# Side-chain recognition between a minibinder and a MoaF-like domain

The target was a MoaF-like domain-containing protein from Alphaproteobacteria, and the sequence used may represent one domain of it.

Target sequence: MSTETSFPFAGRTFEVDYGDLVATNAYAADKNSLTYEITGGPPKGATATVAFEWKELDGGNFVISWQEADGSTVVHVDNFEKGLSLSFFTTPKSDFYRLSGTLRALAVRK

Starting sequence of the 66-residue minibinder: GRSGPPSFLALAAAVMKFRRRIGSRITAEVDREFERLFQELRRASPEDVEAVARKIERAMDAYLRQ

Computed backbone of the complex, before any changes:
Amino acid sequence: MSTETSFPFAGRTFEVDYGDLVATNAYAADKNSLTYEITGGPPKGATATVAFEWKELDGGNFVISWQEADGSTVVHVDNFEKGLSLSFFTTPKSDFYRLSGTLRALAVRK
Amino acid sequence: GRSGPPSFLALAAAVMKFRRRIGSRITAEVDREFERLFQELRRASPEDVEAVARKIERAMDAYLRQ
């Protein structure tokens, strides 16, 4: 069980590619927040910043979850070493989406 | 709460669902209409973003009900 309060990938940016939806997740360096940008699929260019909670599981899998401003809930299961990402999210209207794809590290922006 | 602006992630997912449902019925005219709406969304000021997102949702809903 991890006793760390620091997210291991703080300060890093990753691309998640689910096919019809591609986004970057930029993890803050000094708090548990991330800013995502939709880079493929509509609405390309849109961004949001969210506060997340995380839990490391066996096999290098991280459960990362947050809530959007409209109440939508999002859960990821991400394996940064293997480059795999699952995303599950539910809207306030109870629409439910399951996405699967790849996760890759991006260069830190200057 | 329902007072916050729509989630862009939720909007993206709704668009993916919309495109899957209409499939081959997507015409060039439909694509151009939504491209214009997404361009409007990208240019929108912070106070206008919610209204433009609602326009996009309403357009998708109307098409799906046909």
């Amino acid at each position: 069980m991890s006793t760390e309060t620091s997210f291991p990938f703080a300060g890093r940016t990753f691309e998640v590619d689910y096919g019809d939806l591609v986004a970057t997740n930029a993890y803050a360096a000094d708090k548990n927040s991330l800013t995502y940008e939709i880079t493929g699929g509509p609405p390309k260019g849109a961004t949001a910043t969210v506060a997340f909670e995380w839990k490391e599981l066996d096999g290098g899998n991280f459960v990362i979850s947050w809530q959007e401003a409209d109440g939508s809930t999002v859960v990821h299961v991400d394996n940064f070493e293997k480059g795999l990402s699952l995303s599950f999210f539910t809207t306030p209207k109870s629409d439910f989406y399951r996405l699967s794809g790849t996760l890759r590290a991006l260069a830190v922006r200057k | 709460g329902r007072s916050g602006p729509p989630s862009f992630l939720a909007l993206a997912a709704a668009v993916m669902k919309f495109r899957r449902r209409i499939g081959s019925r997507i015409t060039a005219e439909v694509d151009r209409e939504f491209e214009r709406l997404f361009q409007e969304l990208r240019r929108a000021s912070p106070e206008d973003v919610e209204a433009v997102a609602r326009k996009i949702e309403r357009a998708m809903d109307a098409y799906l009900r046909q």

The site on the target combined strands and loops. The strands supplied aromatic and aliphatic side chains, including Y36, F89, Y97 and L99, as well as the acidic E68 and the small residues G45, A46 and T47. The loops supplied the acidic D20 and D70 and the adjacent prolines P42 and P43.

Every structure and binding effect described here was predicted by computation, and none was measured. Each trial changed the template, meaning the best design so far, and was compared with it. The first template was the starting design, which could not be placed on the target with confidence.

## Trial 1: K17A

Binder K17, in helix 1, was shortened to alanine. Without a reliable model of the complex, the lysine had no assignable contacts.

Predicted binding was about the same, and the template was kept. The variant's placement was also uncertain, leaving no contacts to interpret.

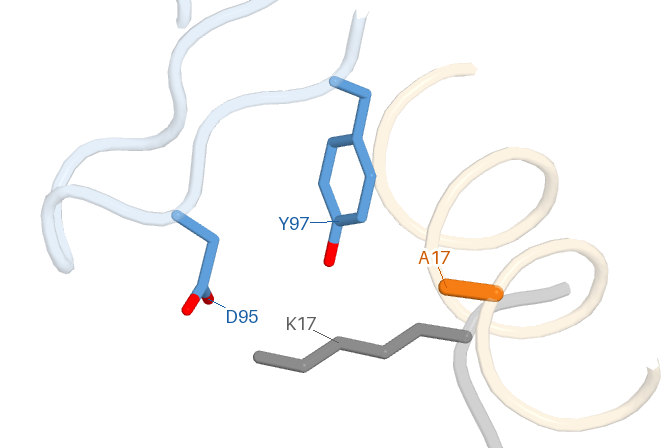
K17A is shown with target D95 and Y97, with the old side chain in gray, the new one in orange and target residues in blue. Each close-up shows one of several predicted models, with close polar atoms joined by dashes; only those that persist from model to model count as bonds in the text.

## Trial 2: P6V + A13I + R42V

Branched hydrophobic residues replaced binder P6 in the opening loop, A13 in helix 1 and R42 in helix 2. None of the old residues had a known partner.

The combination was predicted to strengthen binding and became the template. The binder now took a defined position, with I13 against target F89 and Y97, V42 against target G45, and V6 just grazing target A69. Added nonpolar contact probably helped seat the helices, although the contributions could not be separated.

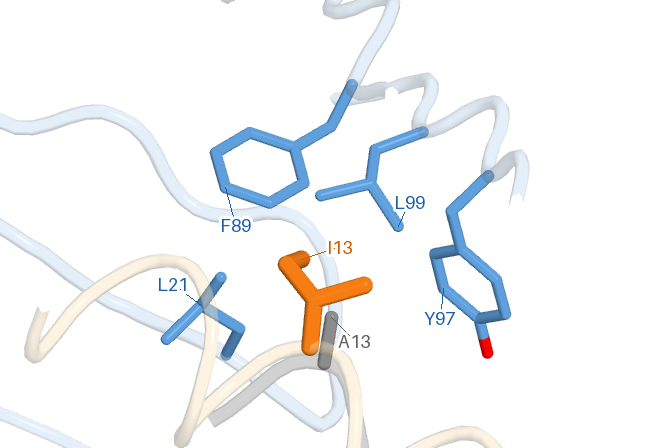
A13I is shown with target L21, F89, Y97 and L99.

## Trial 3: G4L + R20S + V42R

Of the binder residues replaced, loop residue G4 had no lasting contact and V42 rested on target G45. R20, in helix 1, formed a salt bridge with target D20 and a hydrogen bond to target Y97.

Predicted binding was weaker. Neither L4 nor S20 engaged the target steadily, while R42 kept the G45 contact and hydrogen-bonded to the backbone of target K44. That new bond apparently did not make up for the lost interactions of R20.

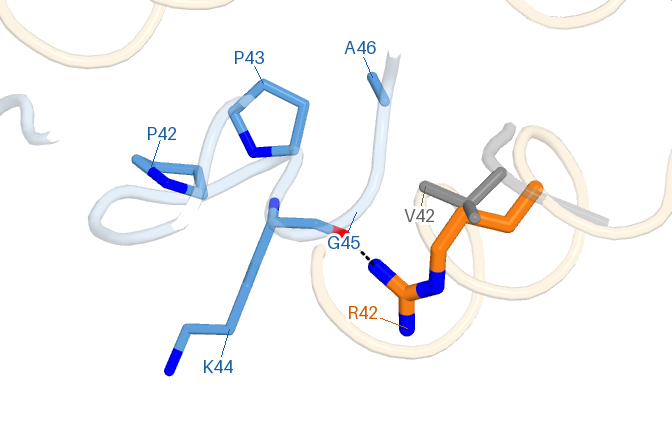
V42R is shown with the target stretch from P42 to A46.

## Trial 4: V6I + F8L + F38L

Binder V6, which brushed target A69, became isoleucine, and two phenylalanines became leucines. F8 in helix 1 had lain against target A46 and T47, and F38 in helix 2 against target P42 and P43.

These changes were predicted to weaken binding and were dropped. The binder could no longer be placed reliably. Loss of the broad aromatic faces was a plausible cause, but no single change could be blamed.

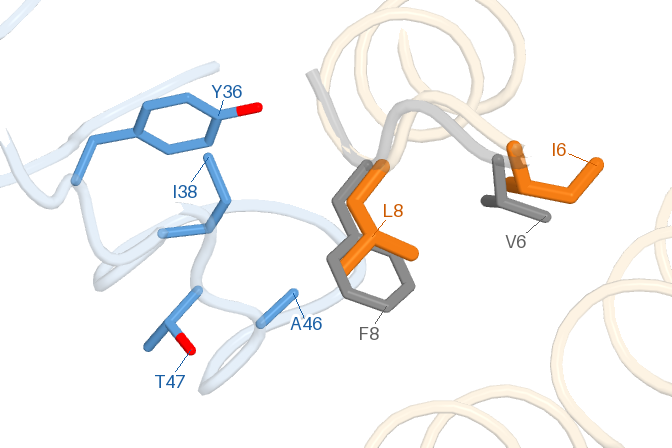
F8L and V6I are shown with target Y36, I38, A46 and T47.

## Trial 5: S7N + R20K + F38Y

Binder S7, in the loop before helix 1, hydrogen-bonded to target E68 and fitted against both E68 and D70. R20 engaged target D20 and Y97, and F38 covered the target's proline pair. Each was exchanged for a chemical relative.

Predicted binding was far weaker, and no dependable arrangement of the complex emerged. Since polarity, charge and aromaticity were broadly conserved, exact shape probably mattered at one or more of these positions.

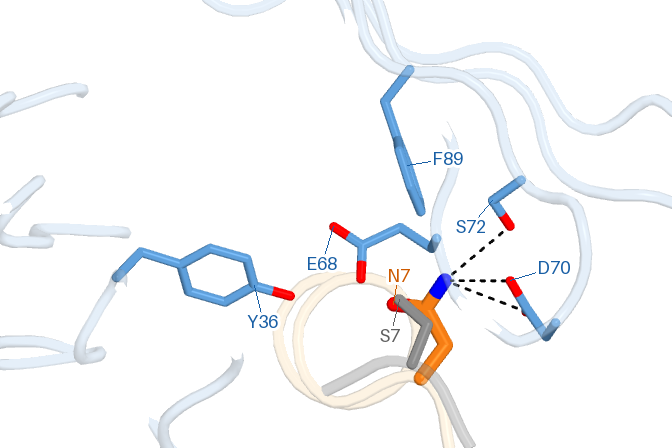
S7N is shown with target Y36, E68, D70, S72 and F89.

## Trial 6: S7T

Threonine replaced binder S7, the hydrogen-bond partner of target E68 and a neighbor of target D70.

This change alone was predicted to weaken binding greatly, and the binder's position became uncertain. Threonine retains the hydroxyl but adds a methyl group on the same carbon. That branch may have crowded the site or turned the hydroxyl away from the carboxylate.

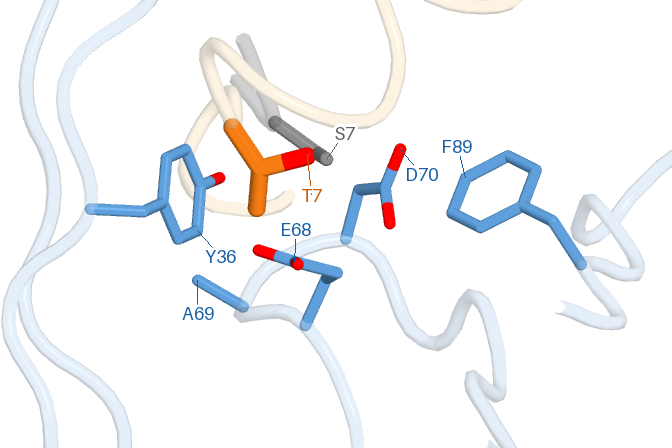
S7T is shown with target Y36, E68, A69, D70 and F89.

## Trial 7: V15F

Binder V15, which touched target P42 from helix 1, was enlarged to phenylalanine.

Predicted binding was far stronger, and the variant became the template. F15 still met target P42, while binder F8 and V42 gained contact with target P43. Binder P5 lost target D70, and F8 lost target T47. Aromatic faces associate well with proline rings, so a better fit around the proline loop was the likely explanation.

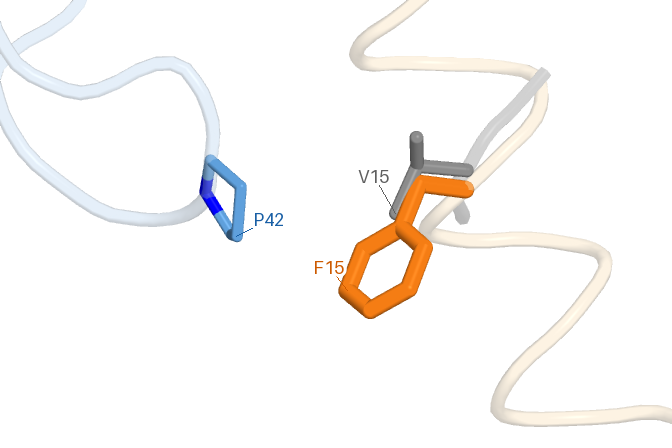
V15F is shown with target P42.

## Trial 8: F8V

Binder F8, now lying against target P43 and A46, was reduced to valine.

The change was predicted to weaken binding and was not kept. V8 touched target Y36 and A46 but did not reach P43. In this template, the larger ring probably provided useful coverage of the proline loop.

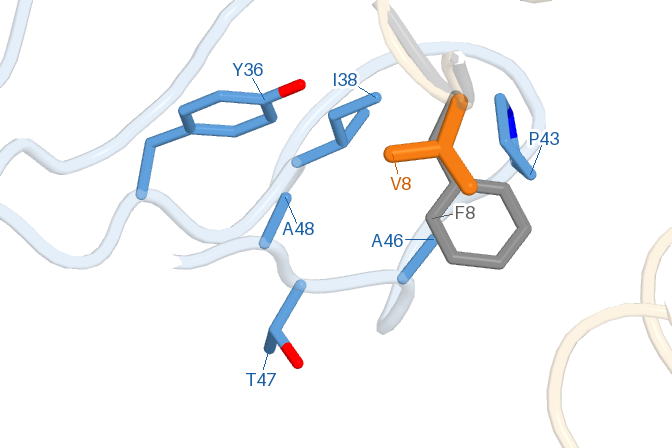
F8V is shown with target Y36, I38, P43, A46, T47 and A48.

## Trial 9: S7T + A12L + I13F

Three binder residues were enlarged. S7 had hydrogen-bonded to target E68, A12 had only skimmed target L21, I38, P42 and P43, and I13 had rested on target F89, Y97 and L99.

Predicted binding was weaker. L12 met target L21 and both prolines, and F13 added L21 to its predecessor's partners, but T7 had no steady contact. Elsewhere, binder F8 gained target Y36 and I38, and Q39 bonded to the backbone of target P42, while binder A10, K17 and L41 lost contacts. The added bulk may have shifted the binder without compensating for the missing serine bond.

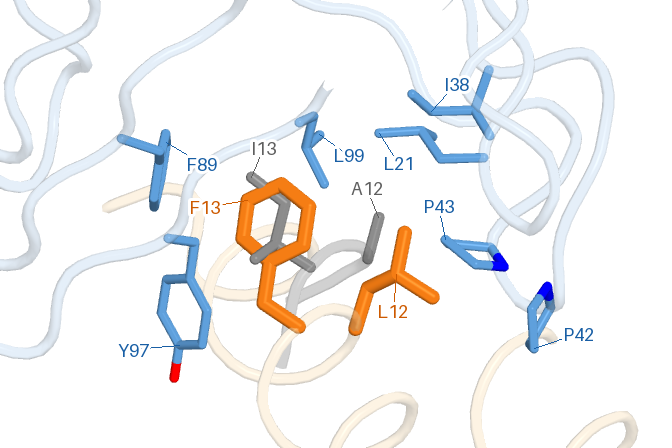
I13F and A12L are shown with target L21, I38, P42, P43, F89, Y97 and L99.

## Trial 10: F15N + K17R + F38E

Polar residues replaced binder F15, on target P42, and F38, on target P42 and P43. Binder K17, which leaned on target Y97, became arginine.

Together they were predicted to weaken binding greatly. N15 and E38 still touched the proline loop, and hydrogen bonds formed from E38 to the backbone of target K44 and from R17 to target Y97. However, binder F8 and V42 lost target P43. The polar groups were probably poor substitutes for aromatic faces, since burying them on prolines costs hydration.

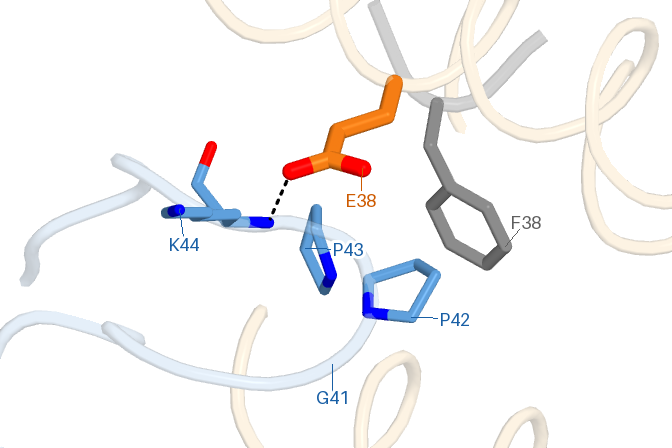
F38E is shown with target G41, P42, P43 and K44.

## Trial 11: S7T + F15M

Binder S7, bonded to target E68, became threonine, while F15, on target P42, became methionine.

Predicted binding was far weaker, and the model gave no trustworthy placement. The threonine might have sufficed to cause this, given trial 6, so the effect of methionine remained unresolved.

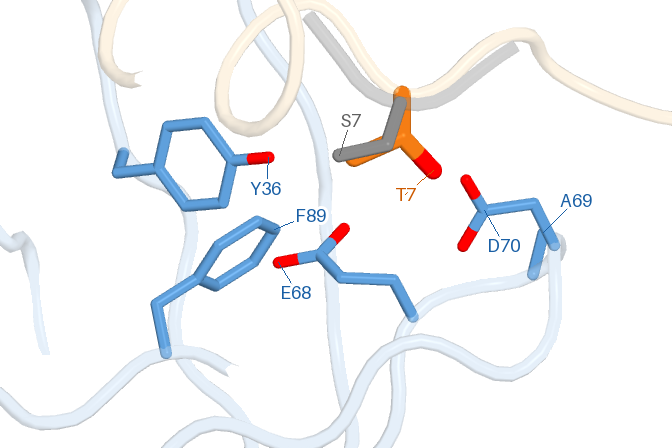
S7T is shown with target Y36, E68, A69, D70 and F89.

## Trial 12: A10R + I26Y

Binder A10, in helix 1 against target F89, became arginine. I26, a binder loop residue with no stable target contact, became tyrosine.

The pair was predicted to strengthen binding and was carried forward. R10 formed a salt bridge with target D70 and lay along target F89 and T91, and binder F8 regained target T47. Y26 stayed out of steady contact. Arginine seemed the likelier contributor, since its aliphatic stem can cover a ring while its tip reaches an acid, but it was not tested alone.

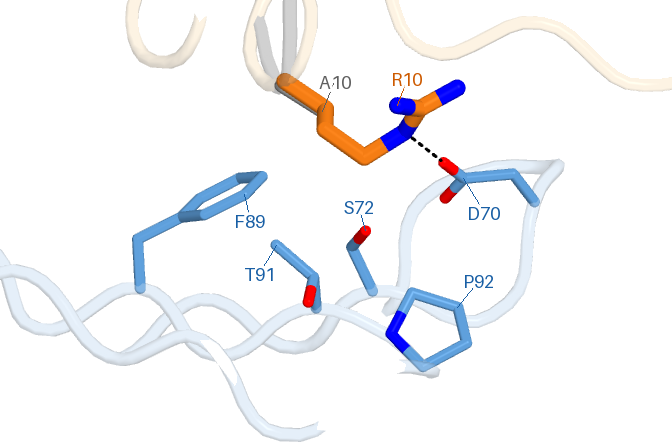
A10R is shown with target D70, S72, F89, T91 and P92.

## Trial 13: S7A + F8M + A12Y

Before these changes, binder S7 bonded to target E68, and F8 touched target P43, A46 and T47. A12 made only glancing contact with target L21, I38 and the prolines.

Predicted binding was much weaker, with no reliable position for the binder. Alanine could not supply the serine's hydrogen bond, and tyrosine may have been too large for position 12. Either could have contributed, as could the loss of the F8 ring.

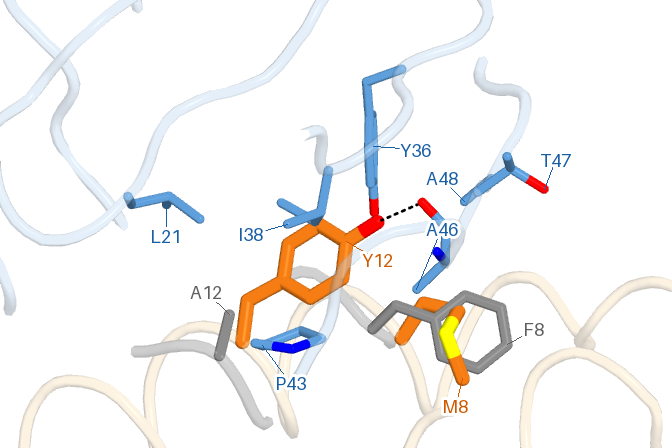
F8M and A12Y are shown with target L21, Y36, I38, P43, A46, T47 and A48.

## Trial 14: P5F + R10S + D61E

These changes replaced binder P5, which touched target A69, and R10, which paired with target D70 and covered target F89 and T91. Binder D61, in helix 3, had no regular target partner.

The set was predicted to weaken binding sharply. F5 still touched target A69 and E61 remained unengaged, but S10 retained only target F89. Binder I13 gained target L21, and F8 lost target T47. Removal of the salt bridge was the most evident explanation, consistent with trial 12, though again not isolated.

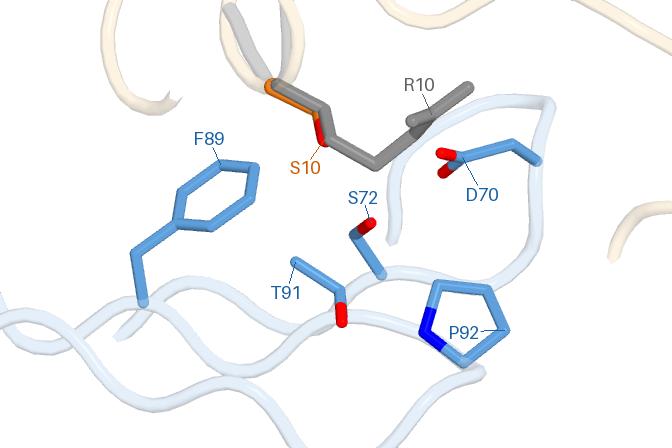
R10S is shown with target D70, S72, F89, T91 and P92.

## Trial 15: F8V

Valine again replaced binder F8, which in this template contacted target P43, A46 and T47.

Predicted binding was far weaker. V8 met target Y36 and A46 but neither P43 nor T47. Giving up T47 as well may explain why the penalty exceeded that of trial 8.

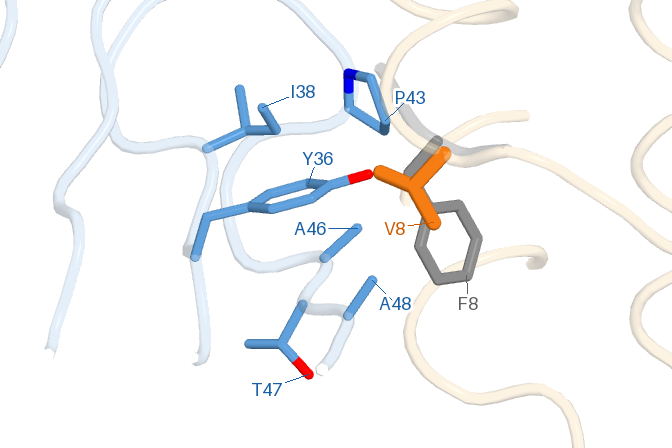
F8V is shown with target Y36, I38, P43, A46, T47 and A48.

## Trial 16: S7F + F38I

Phenylalanine replaced binder S7 beside target E68 and D70, and isoleucine replaced F38 on the target prolines.

The combination was predicted to weaken binding severely, and the complex could not be modelled with confidence. A bulky nonpolar ring probably fitted poorly beside the acids, and removing the ring at position 38 may have added to the cost.

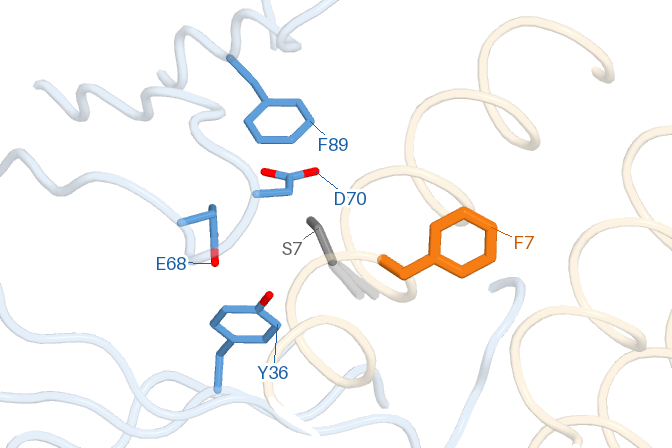
S7F is shown with target Y36, E68, D70 and F89.

## Trial 17: A14D

Binder A14, a helix 1 residue without persistent target contact, became aspartate.

Predicted binding was essentially unchanged, so the template stood. D14 hydrogen-bonded to target Y97, but such a bond may gain little when both groups could otherwise bond to water.

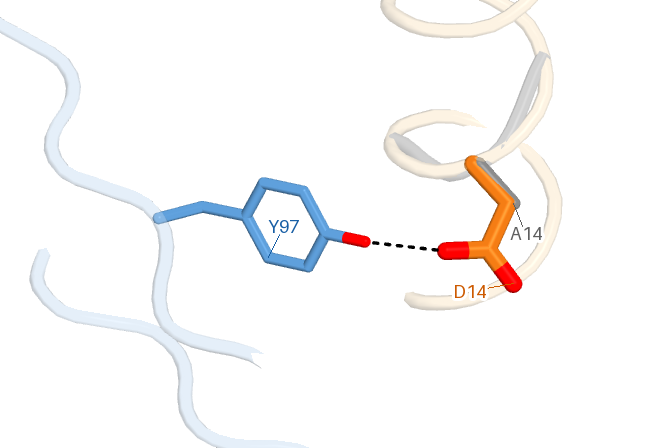
A14D is shown with target Y97.

## Trial 18: F8V + A14D + E35Y

Binder F8, on target P43, A46 and T47, became valine. A14 and the helix 2 residue E35, neither steadily touching the target, became aspartate and tyrosine.

Predicted binding was stronger, and all three changes were kept. Y35 lay on target G41 and P42, V8 touched target Y36, A46 and T47, and D14 only brushed target Y97. Binder A12 and F15 gained target P43 as L41 and V42 lost it, F34 gained target P42, and I13 lost target L99.

Alone, F8V had been unfavorable and A14D neutral, which pointed to Y35, either directly or in concert with them. New coverage of the proline loop may have made the ring at position 8 dispensable.

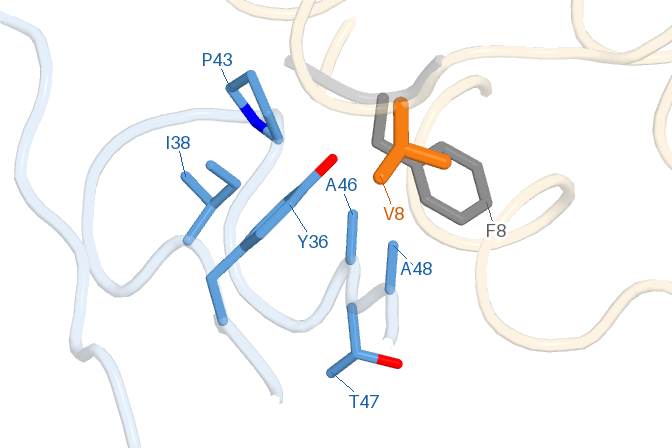
F8V is shown with target Y36, I38, P43, A46, T47 and A48.

## The resulting design

The best design overall came from trial 18 and carried P6V + F8V + A10R + A13I + A14D + V15F + I26Y + E35Y + R42V. Its interface was modelled with confidence, and its predicted binding was far stronger than that of the starting design.

Final sequence: GRSGPVSVLRLAIDFMKFRRRIGSRYTAEVDREFYRLFQELVRASPEDVEAVARKIERAMDAYLRQ

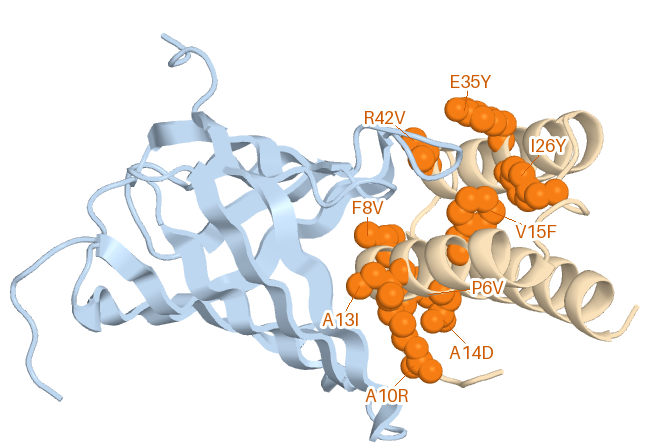
The final complex is shown with the target in pale blue, the binder in pale orange and side chains that differ from the start as orange spheres.

## What the target wanted from a binder

The predictions favored aromatic coverage of target P42 and P43, supplied by binder F15, F34, Y35 and F38, with the clearest evidence for F15. Aliphatic residues suited the strands: binder L9 and I13 covered target Y36, F89 and Y97 between them, M16 met target L99, and V42 met target G45 and A46. L9, M16 and F34 were never varied, so their roles rested on modelled contacts alone.

At the target's acids, the favored partners were a small serine at binder position 7 for E68, and arginines at positions 10 and 20 for D70 and D20. Support for the arginines came only from combined changes, and R10 also lay near the like-charged target K93.

The predictions argued against replacing binder S7, even with threonine, and against trading the rings on the prolines for small polar or charged groups. Bulky residues at binder position 12 appeared only in unfavorable combinations, and extra hydrogen bonds did not reliably help. Position 8 depended on its surroundings: valine was favored only in a design where other side chains covered the proline loop more fully.